The target is a DUF7793 domain-containing protein from Allomuricauda, and the sequence used here may be just one domain of it. The binding site spans helices and neighbouring loops.

Target sequence: MKKHVENDMASMWLENEILFFSWKKEVDLDLSIAQRIVGDRLQLQQGKDYPVLCNLNGLRSVEKDAWCYLVGEGSELIKAIALVYSTPLEYALSQYFKKRMSSIPTQVFGEQSEAKEFLLHSN

Starting design, a 94-residue minibinder: NKGLEEMEKIVEEAKESAEEIMDEPPESSGLEERLDELEDKQDKYFFELLGILKNSDFTDEEQEKGAEFLVEAMDYFDDAIDEVEEKMEEAANN

This is the structural model for those sequences.
């Protein structure tokens, strides 16, 4: 069963018990955007936790208060996180997030198939 | 490129900062303070380098090189943090 939420910046959906996230355009992620994204994610989840596959393509920067939010309150109802990078910048951003996320299994991948395998073992 | 030269200089500063904090001298009680300082400095350099990447008029090649500088700077601090954590673990086994 698939459910989908989309706005002008991002798309997220449920597929095979995994929550997928992708950017639709290049984004400089600030606190306001982060809060909006997390609100949409929680509404999609309807109180159930999920592993999350986050495709970082399009992410250009993240502000410090957005980082703090995402690793704290913004991680509610996440079982595990797989971050998929395509560029060296996305790799650097993903490693910073992984380092700050101590409470949830988090791993970084250069390919979506490997990210899915990681999440299946965490589900 | 002047943005990349600036980043390279900051990476050298980051390396020196990480080594200086890691290497001096106190007992096991100073290890927690050194760890906190390393983490604070790592954050400082992360956002400084990221700001240059965001605000610079880089080609794709320059962007990739700049991101590699960012990773390099973070690695210096990760290595120093690992070493201090090892010392803390050894001290805890007394």
């Amino acid at each position: 069963m698939k459910k989908h939420v989309e706005n002008d910046m991002a798309s997220m959906w449920l597929e095979n018990e995994i929550l997928f996230f992708s950017w639709k355009k290049e984004v400089d992620l600030d606190l306001s955007i982060a809060q909006r994204i997390v609100g949409d994610r929680l509404q999609l989840q309807q109180g159930k936790d999920y592993p999350v596959l986050c495709n970082l393509n399009g992410l250009r920067s993240v502000e410090k208060d957005a980082w703090c939010y995402l690793v704290g309150e913004g991680s509610e109802l996440i079982k595990a996180i797989a971050l998929v990078y395509s560029t060296p910048l996305e790799y650097a951003l993903s490693q910073y997030f992984k380092k700050r996320m101590s409470s949830i299994p988090t791993q970084v991948f250069g390919e979506q198939s490997e990210a899915k395998e990681f999440l299946l073992h965490s589900n | 490129n002047k943005g990349l030269e600036e980043m390279e200089k900051i990476v050298e500063e980051a390396k020196e900062s990480a080594e200086e904090i890691m290497d001096e001298p106190p007992e096991s009680s100073g290890l927690e303070e050194r760890l906190d300082e390393l983490e604070d400095k790592q954050d400082k350099y992360f956002f400084e380098l990221l700001g240059i990447l965001k605000n610079s008029d880089f080609t794709d090649e320059e962007q990739e090189k700049g991101a590699e500088f960012l990773v390099e700077a973070m690695d210096y601090f990760d290595d120093a943090i690992d070493e201090v954590e090892e010392k803390m673990e050894e001290a805890a086994n007394n």

The target's helices contribute the nonpolar and aromatic Trp67, Pro88, Leu89, Tyr91, Ala92, Leu93 and Tyr96, along with Lys64, Gln95, Lys99 and Arg100. Its loops add Asp28 and the stretch from Arg60 to Glu63. The binder faces this surface with its second and third helices.

Every structure and outcome here is computed, and none is measured in an experiment. Each candidate is made from, and compared with, the parent sequence, meaning the best design so far.

## Phe47Met

What does Phe47Met do to the interaction with the target? It is predicted to loosen it, so the parent sequence stays. In helix 2, the binder's Phe47 rests against the target's Lys64, Trp67 and Tyr96. Methionine keeps the first two but loses Tyr96, suggesting that a flexible chain fills this space less well than a broad ring.

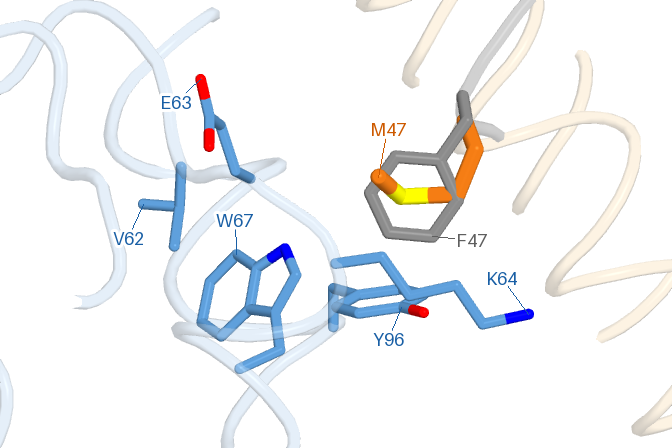
Phe47Met, with the old side chain in gray, the new one in orange, and target residues including Lys64, Trp67 and Tyr96 in blue. Throughout, dashed lines are the polar contacts of just the one model drawn; some don't hold up in repeat predictions, and the text doesn't count them.

## Phe46Tyr

Does Phe46Tyr help or hurt? It hurts predicted binding badly and is dropped. Either ring at this helix 2 position lies against the target's Trp67 and Tyr96, and tyrosine adds a hydrogen bond to Trp67. Burying the hydroxyl may cost more than that bond repays.

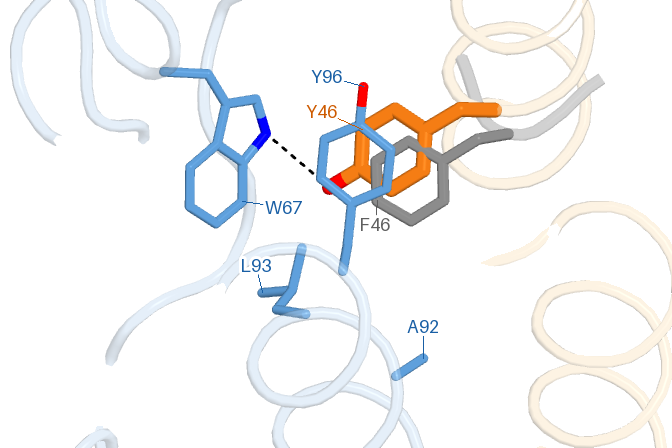
Phe46Tyr beside the target's Trp67, Ala92, Leu93 and Tyr96.

## Leu50Tyr and Asp78Leu

How would affinity compare in a binder differing only by Leu50Tyr and Asp78Leu? Predicted affinity is much lower, and neither is kept. In helix 2, Tyr50 leaves the target's Leu93 for Leu89 and a hydrogen bond to the Arg60 backbone. In helix 3, Leu78 touches the target's Lys99 but cannot form aspartate's salt bridge. Either change could be responsible.

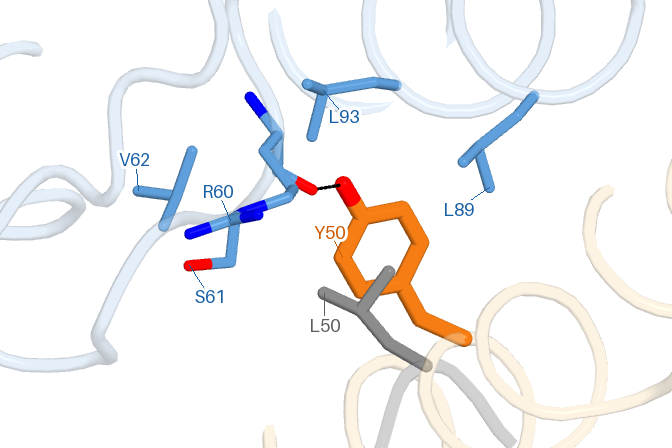
Leu50Tyr near the target's Arg60, Leu89 and Leu93.

## Gln63Ile

What effect does Gln63Ile have on the interaction? The modelled interaction tightens, and this candidate becomes the parent sequence. Glutamine in helix 3 only grazes the target's Leu89, whereas isoleucine settles against it. A branched hydrocarbon is probably the better partner for that leucine.

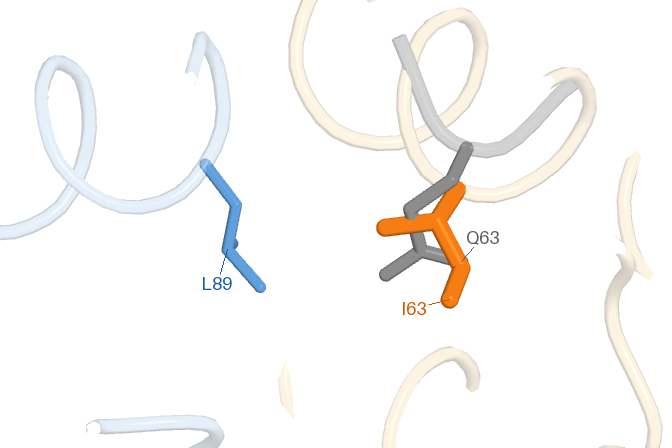
Gln63Ile next to the target's Leu89.

## Glu64Ala and Met74Thr

Do Glu64Ala and Met74Thr together help or hurt? They help predicted binding, and both helix 3 substitutions carry forward. Ala64 keeps glutamate's contact with the target's Pro88 without the charge. Thr74 meets the target's Tyr96, where methionine has no steady partner. Both changes are plausible gains, but their effects cannot be separated.

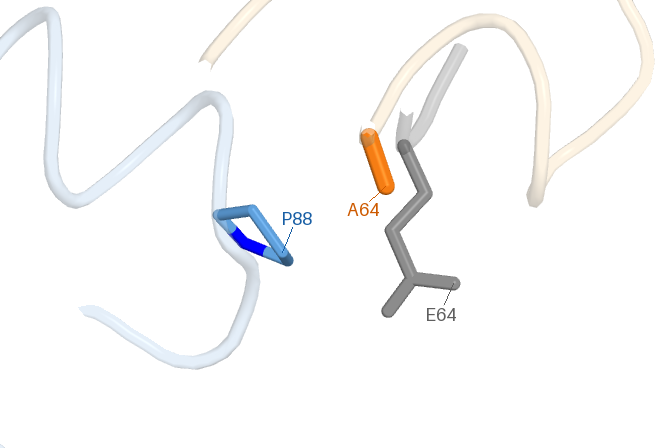
Glu64Ala beside the target's Pro88.

## Lys54Asn and Ala67Phe

How would a version with Lys54Asn and Ala67Phe compare? Its computed affinity is far lower, so the parent sequence stands. Lys54 in helix 2 touches the target's Asp28 and Ser61 and forms a salt bridge with its Glu63. Asparagine trades these for Arg60, including a backbone hydrogen bond, and Leu89. In helix 3, Phe67 keeps the target's Pro88 and Leu89 and adds Ala92. Lost charge pairing or crowding by the ring could explain the drop.

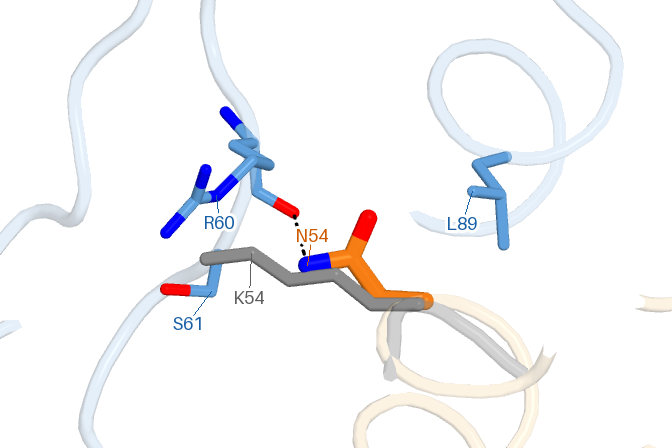
Lys54Asn near the target's Arg60, Ser61 and Leu89, with the old binder laid onto the new pose.

## Phe46Met

What does Phe46Met do to the interaction? It is expected to loosen it and is set aside. The binder's Phe46 now touches the target's Trp67, Leu93 and Tyr96, and methionine lets go of Leu93. Its greater flexibility may also make it costlier to hold in place.

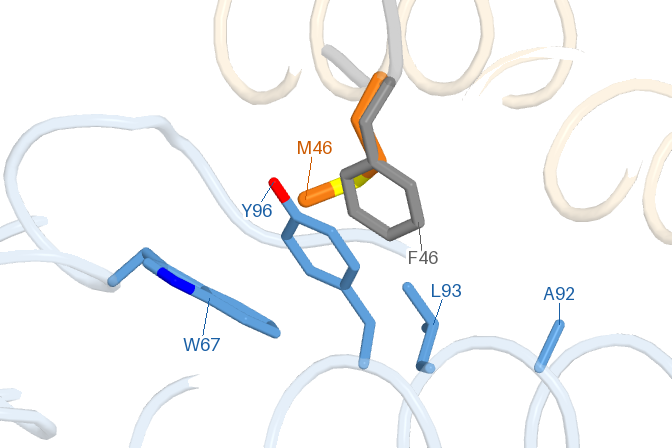
Phe46Met among the target's Trp67, Ala92, Leu93 and Tyr96.

## Phe47Gln

Is Phe47Gln a help or a hindrance? It is a large hindrance to predicted binding and is not kept. Glutamine hydrogen-bonds to the target's Val62 backbone but gives up the ring's packing against Lys64 and Trp67. The binder's Asp43 and Lys54 also lose their salt bridges. A polar bond seems a poor replacement for nonpolar surface here.

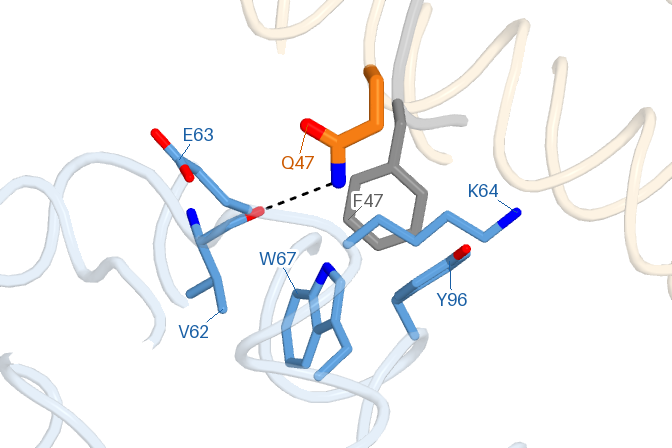
Phe47Gln with the target's Val62, Lys64, Trp67 and Tyr96.

## Asp43Val

If only Asp43Val is introduced, how does affinity compare? It is predicted to be much lower, and aspartate stays. From helix 2, Asp43 hydrogen-bonds to the target's Tyr96 and pairs with its Arg100. Valine's side chain can do neither and only brushes the target, which probably accounts for the loss.

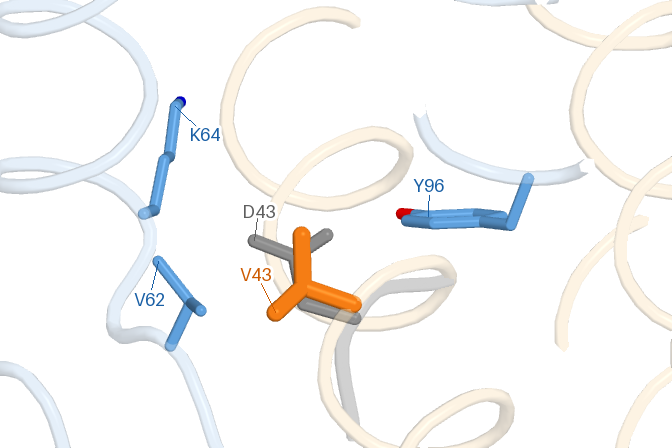
Asp43Val near the target's Val62, Lys64 and Tyr96, with the old binder superimposed on the new pose.

## Leu70Met

What does Leu70Met do to the interaction? Nothing notable: the predicted interaction holds, and the parent sequence keeps leucine. This helix 3 position switches from the target's Ala92 to its Leu89, apparently exchanging one nonpolar contact for another of similar worth.

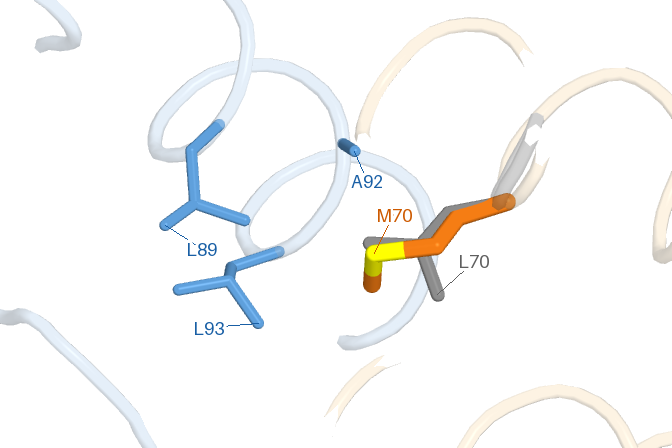
Leu70Met beside the target's Leu89, Ala92 and Leu93.

## Ile63Tyr

Does Ile63Tyr help or hurt? It hurts modelled binding, so isoleucine remains. Tyrosine only skims the target's Arg60 and Leu89, losing isoleucine's close fit against the latter. As with glutamine, a longer side chain with a polar end seems less suited to this spot.

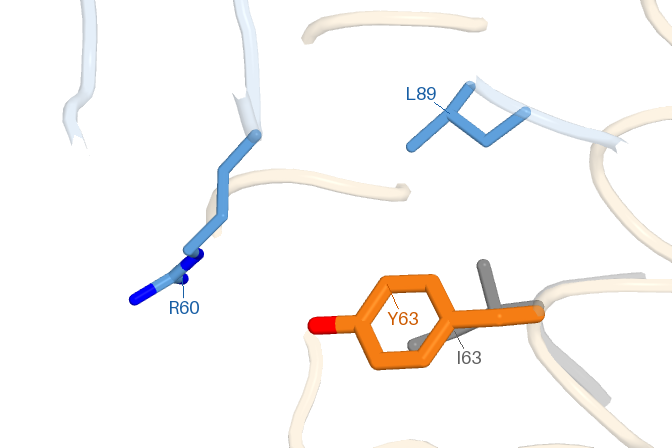
Ile63Tyr near the target's Arg60 and Leu89.

## Asp43Val and Leu50Phe

How would affinity change with both Asp43Val and Leu50Phe? Predicted affinity falls steeply, and the pair is discarded. Phe50 keeps the target's Leu93 and adds Ser61 and Leu89. Val43 touches the target's Lys64 and retains a backbone hydrogen bond to Tyr96, but loses the Arg100 salt bridge. Because Asp43Val alone is already very costly, this shows only that the larger ring does not rescue it.

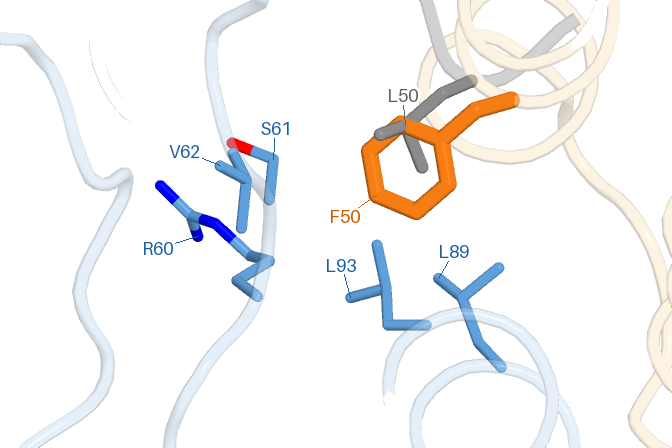
Leu50Phe among the target's Ser61, Leu89 and Leu93.

## Gln42Phe

What happens to the interaction with Gln42Phe? It is predicted to tighten, and the substitution joins the parent sequence. Gln42 in helix 2 touches the target's Tyr96 and hydrogen-bonds to Arg100. Phenylalanine lies against Tyr96, Lys99 and Arg100, while the binder's Glu39 gains a salt bridge to that arginine. Lysine and arginine have long hydrocarbon stems, which likely offer the ring a good surface.

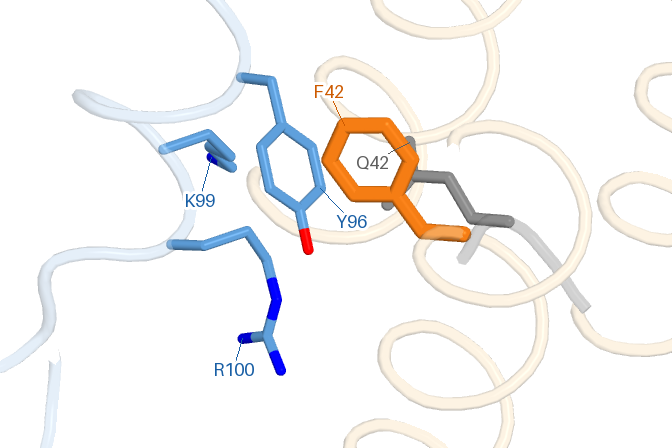
Gln42Phe with the target's Tyr96, Lys99 and Arg100.

## Asp43Arg and Ala67Gly

Do Asp43Arg and Ala67Gly help or hurt? They greatly hurt computed binding, and neither is carried on. Arg43 reaches the target's Val62 backbone, Lys64, Trp67 and Tyr96, but forfeits the Tyr96 hydrogen bond and Arg100 salt bridge. Gly67 hardly reaches the target's Pro88 and Leu89, where alanine sits snugly. The binder shifts, and its Phe42 leaves the target's Lys99 and Arg100. Charge reversal and a glycine within a helix are both plausible causes.

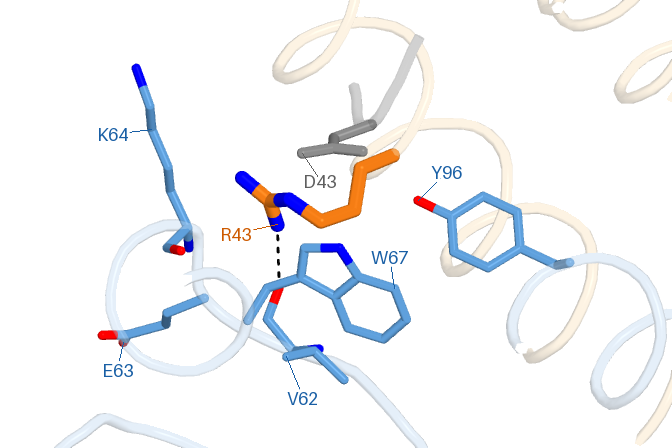
Asp43Arg near the target's Val62, Lys64, Trp67 and Tyr96, with the old binder overlaid on the new pose.

## Phe47Tyr and Leu70Val

How does a binder carrying Phe47Tyr and Leu70Val compare? Its expected affinity is far lower, leaving the parent sequence unchanged. Tyr47 hydrogen-bonds to the target's Val62 backbone and loses Trp67, echoing glutamine at this position. Val70 still touches the target's Ala92. Suspicion falls on the hydroxyl, although the shorter valine may contribute.

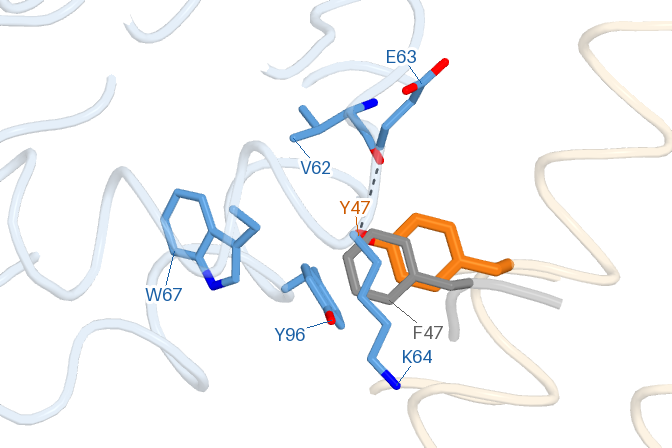
Phe47Tyr among the target's Val62, Glu63, Lys64, Trp67 and Tyr96.

## Phe46Ile

What does Phe46Ile do to the interaction? The modelled interaction stays about the same, and phenylalanine is retained. Isoleucine keeps the target's Tyr96 and loses Leu93. Methionine also loses Leu93 but fares worse against its own parent sequence, so that contact alone is unlikely to decide matters. The position seems to suit a fairly rigid, wholly nonpolar side chain, aromatic or not.

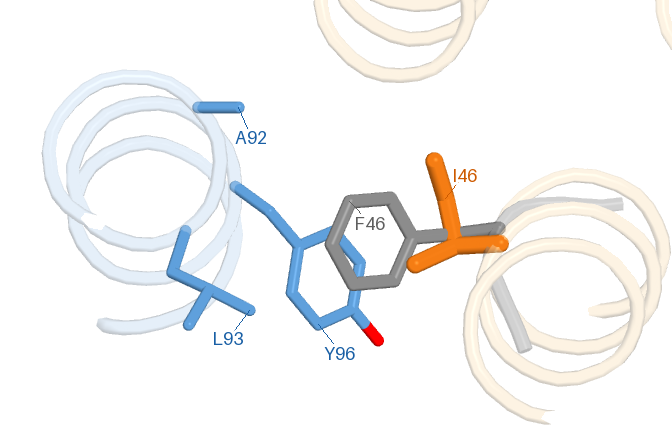
Phe46Ile beside the target's Ala92, Leu93 and Tyr96.

## Lys9Glu

Does Lys9Glu help or hurt? It hurts predicted binding severely, and lysine stays. Neither residue at this helix 1 position has a steady contact with the target. Elsewhere, salt bridges from the binder's Glu39 and Asp82 to the target's Arg100 and Lys99 disappear, but the contacts do not explain how this distant change acts.

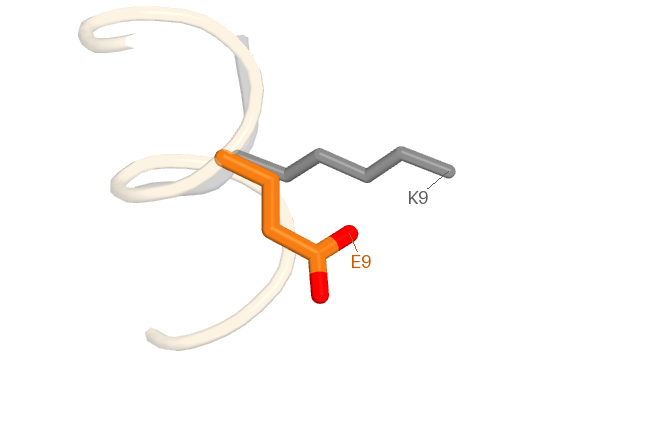
Lys9Glu, with no target residue close enough to be drawn.

## The resulting design

The best design is the candidate that introduces Gln42Phe, which also carries Gln63Ile, Glu64Ala and Met74Thr. Its predicted binding is far better than that of the starting design, and its interface is modelled with confidence.

Final sequence: NKGLEEMEKIVEEAKESAEEIMDEPPESSGLEERLDELEDKFDKYFFELLGILKNSDFTDEEIAKGAEFLVEATDYFDDAIDEVEEKMEEAANN

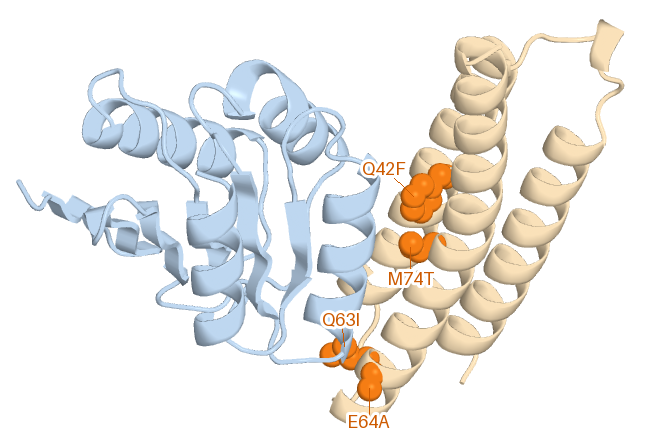
The whole final complex, with the target in pale blue, the binder in pale orange, and side chains that differ from the start as orange spheres.

What, then, does this target want from a binder? The predictions favor a nonpolar centre on helix 2. Phenylalanine at binder position 42 covers the target's Tyr96, Lys99 and Arg100, and phenylalanine at 47 lies against its Lys64, Trp67, Tyr96 and the adjoining loop. Position 46 accepts phenylalanine or isoleucine, and Leu50 meets the target's Leu93.

On helix 3, the predictions favor isoleucine at 63 against the target's Leu89, while 70 takes leucine or methionine. The best design has alanines at 64 and 67 beside the target's Pro88, Val71 against its Tyr91 and Ala92, and Thr74 now against its Gln95, though none of these is tested alone.

Complementary charges surround this centre. The binder's Asp43, bonded to the target's Tyr96 and Arg100, has the clearest support. The binder's Glu39 also pairs with Arg100, its Asp78 and Asp82 with the target's Lys99, and its Lys54 with the target's Glu63.

The predictions disfavor methionine or added polar groups at binder positions 46 and 47, even when a new hydrogen bond forms. They also argue against tyrosine at 63, removing the acid at 43, and reversing the charge at 9, although that residue lies away from the interface.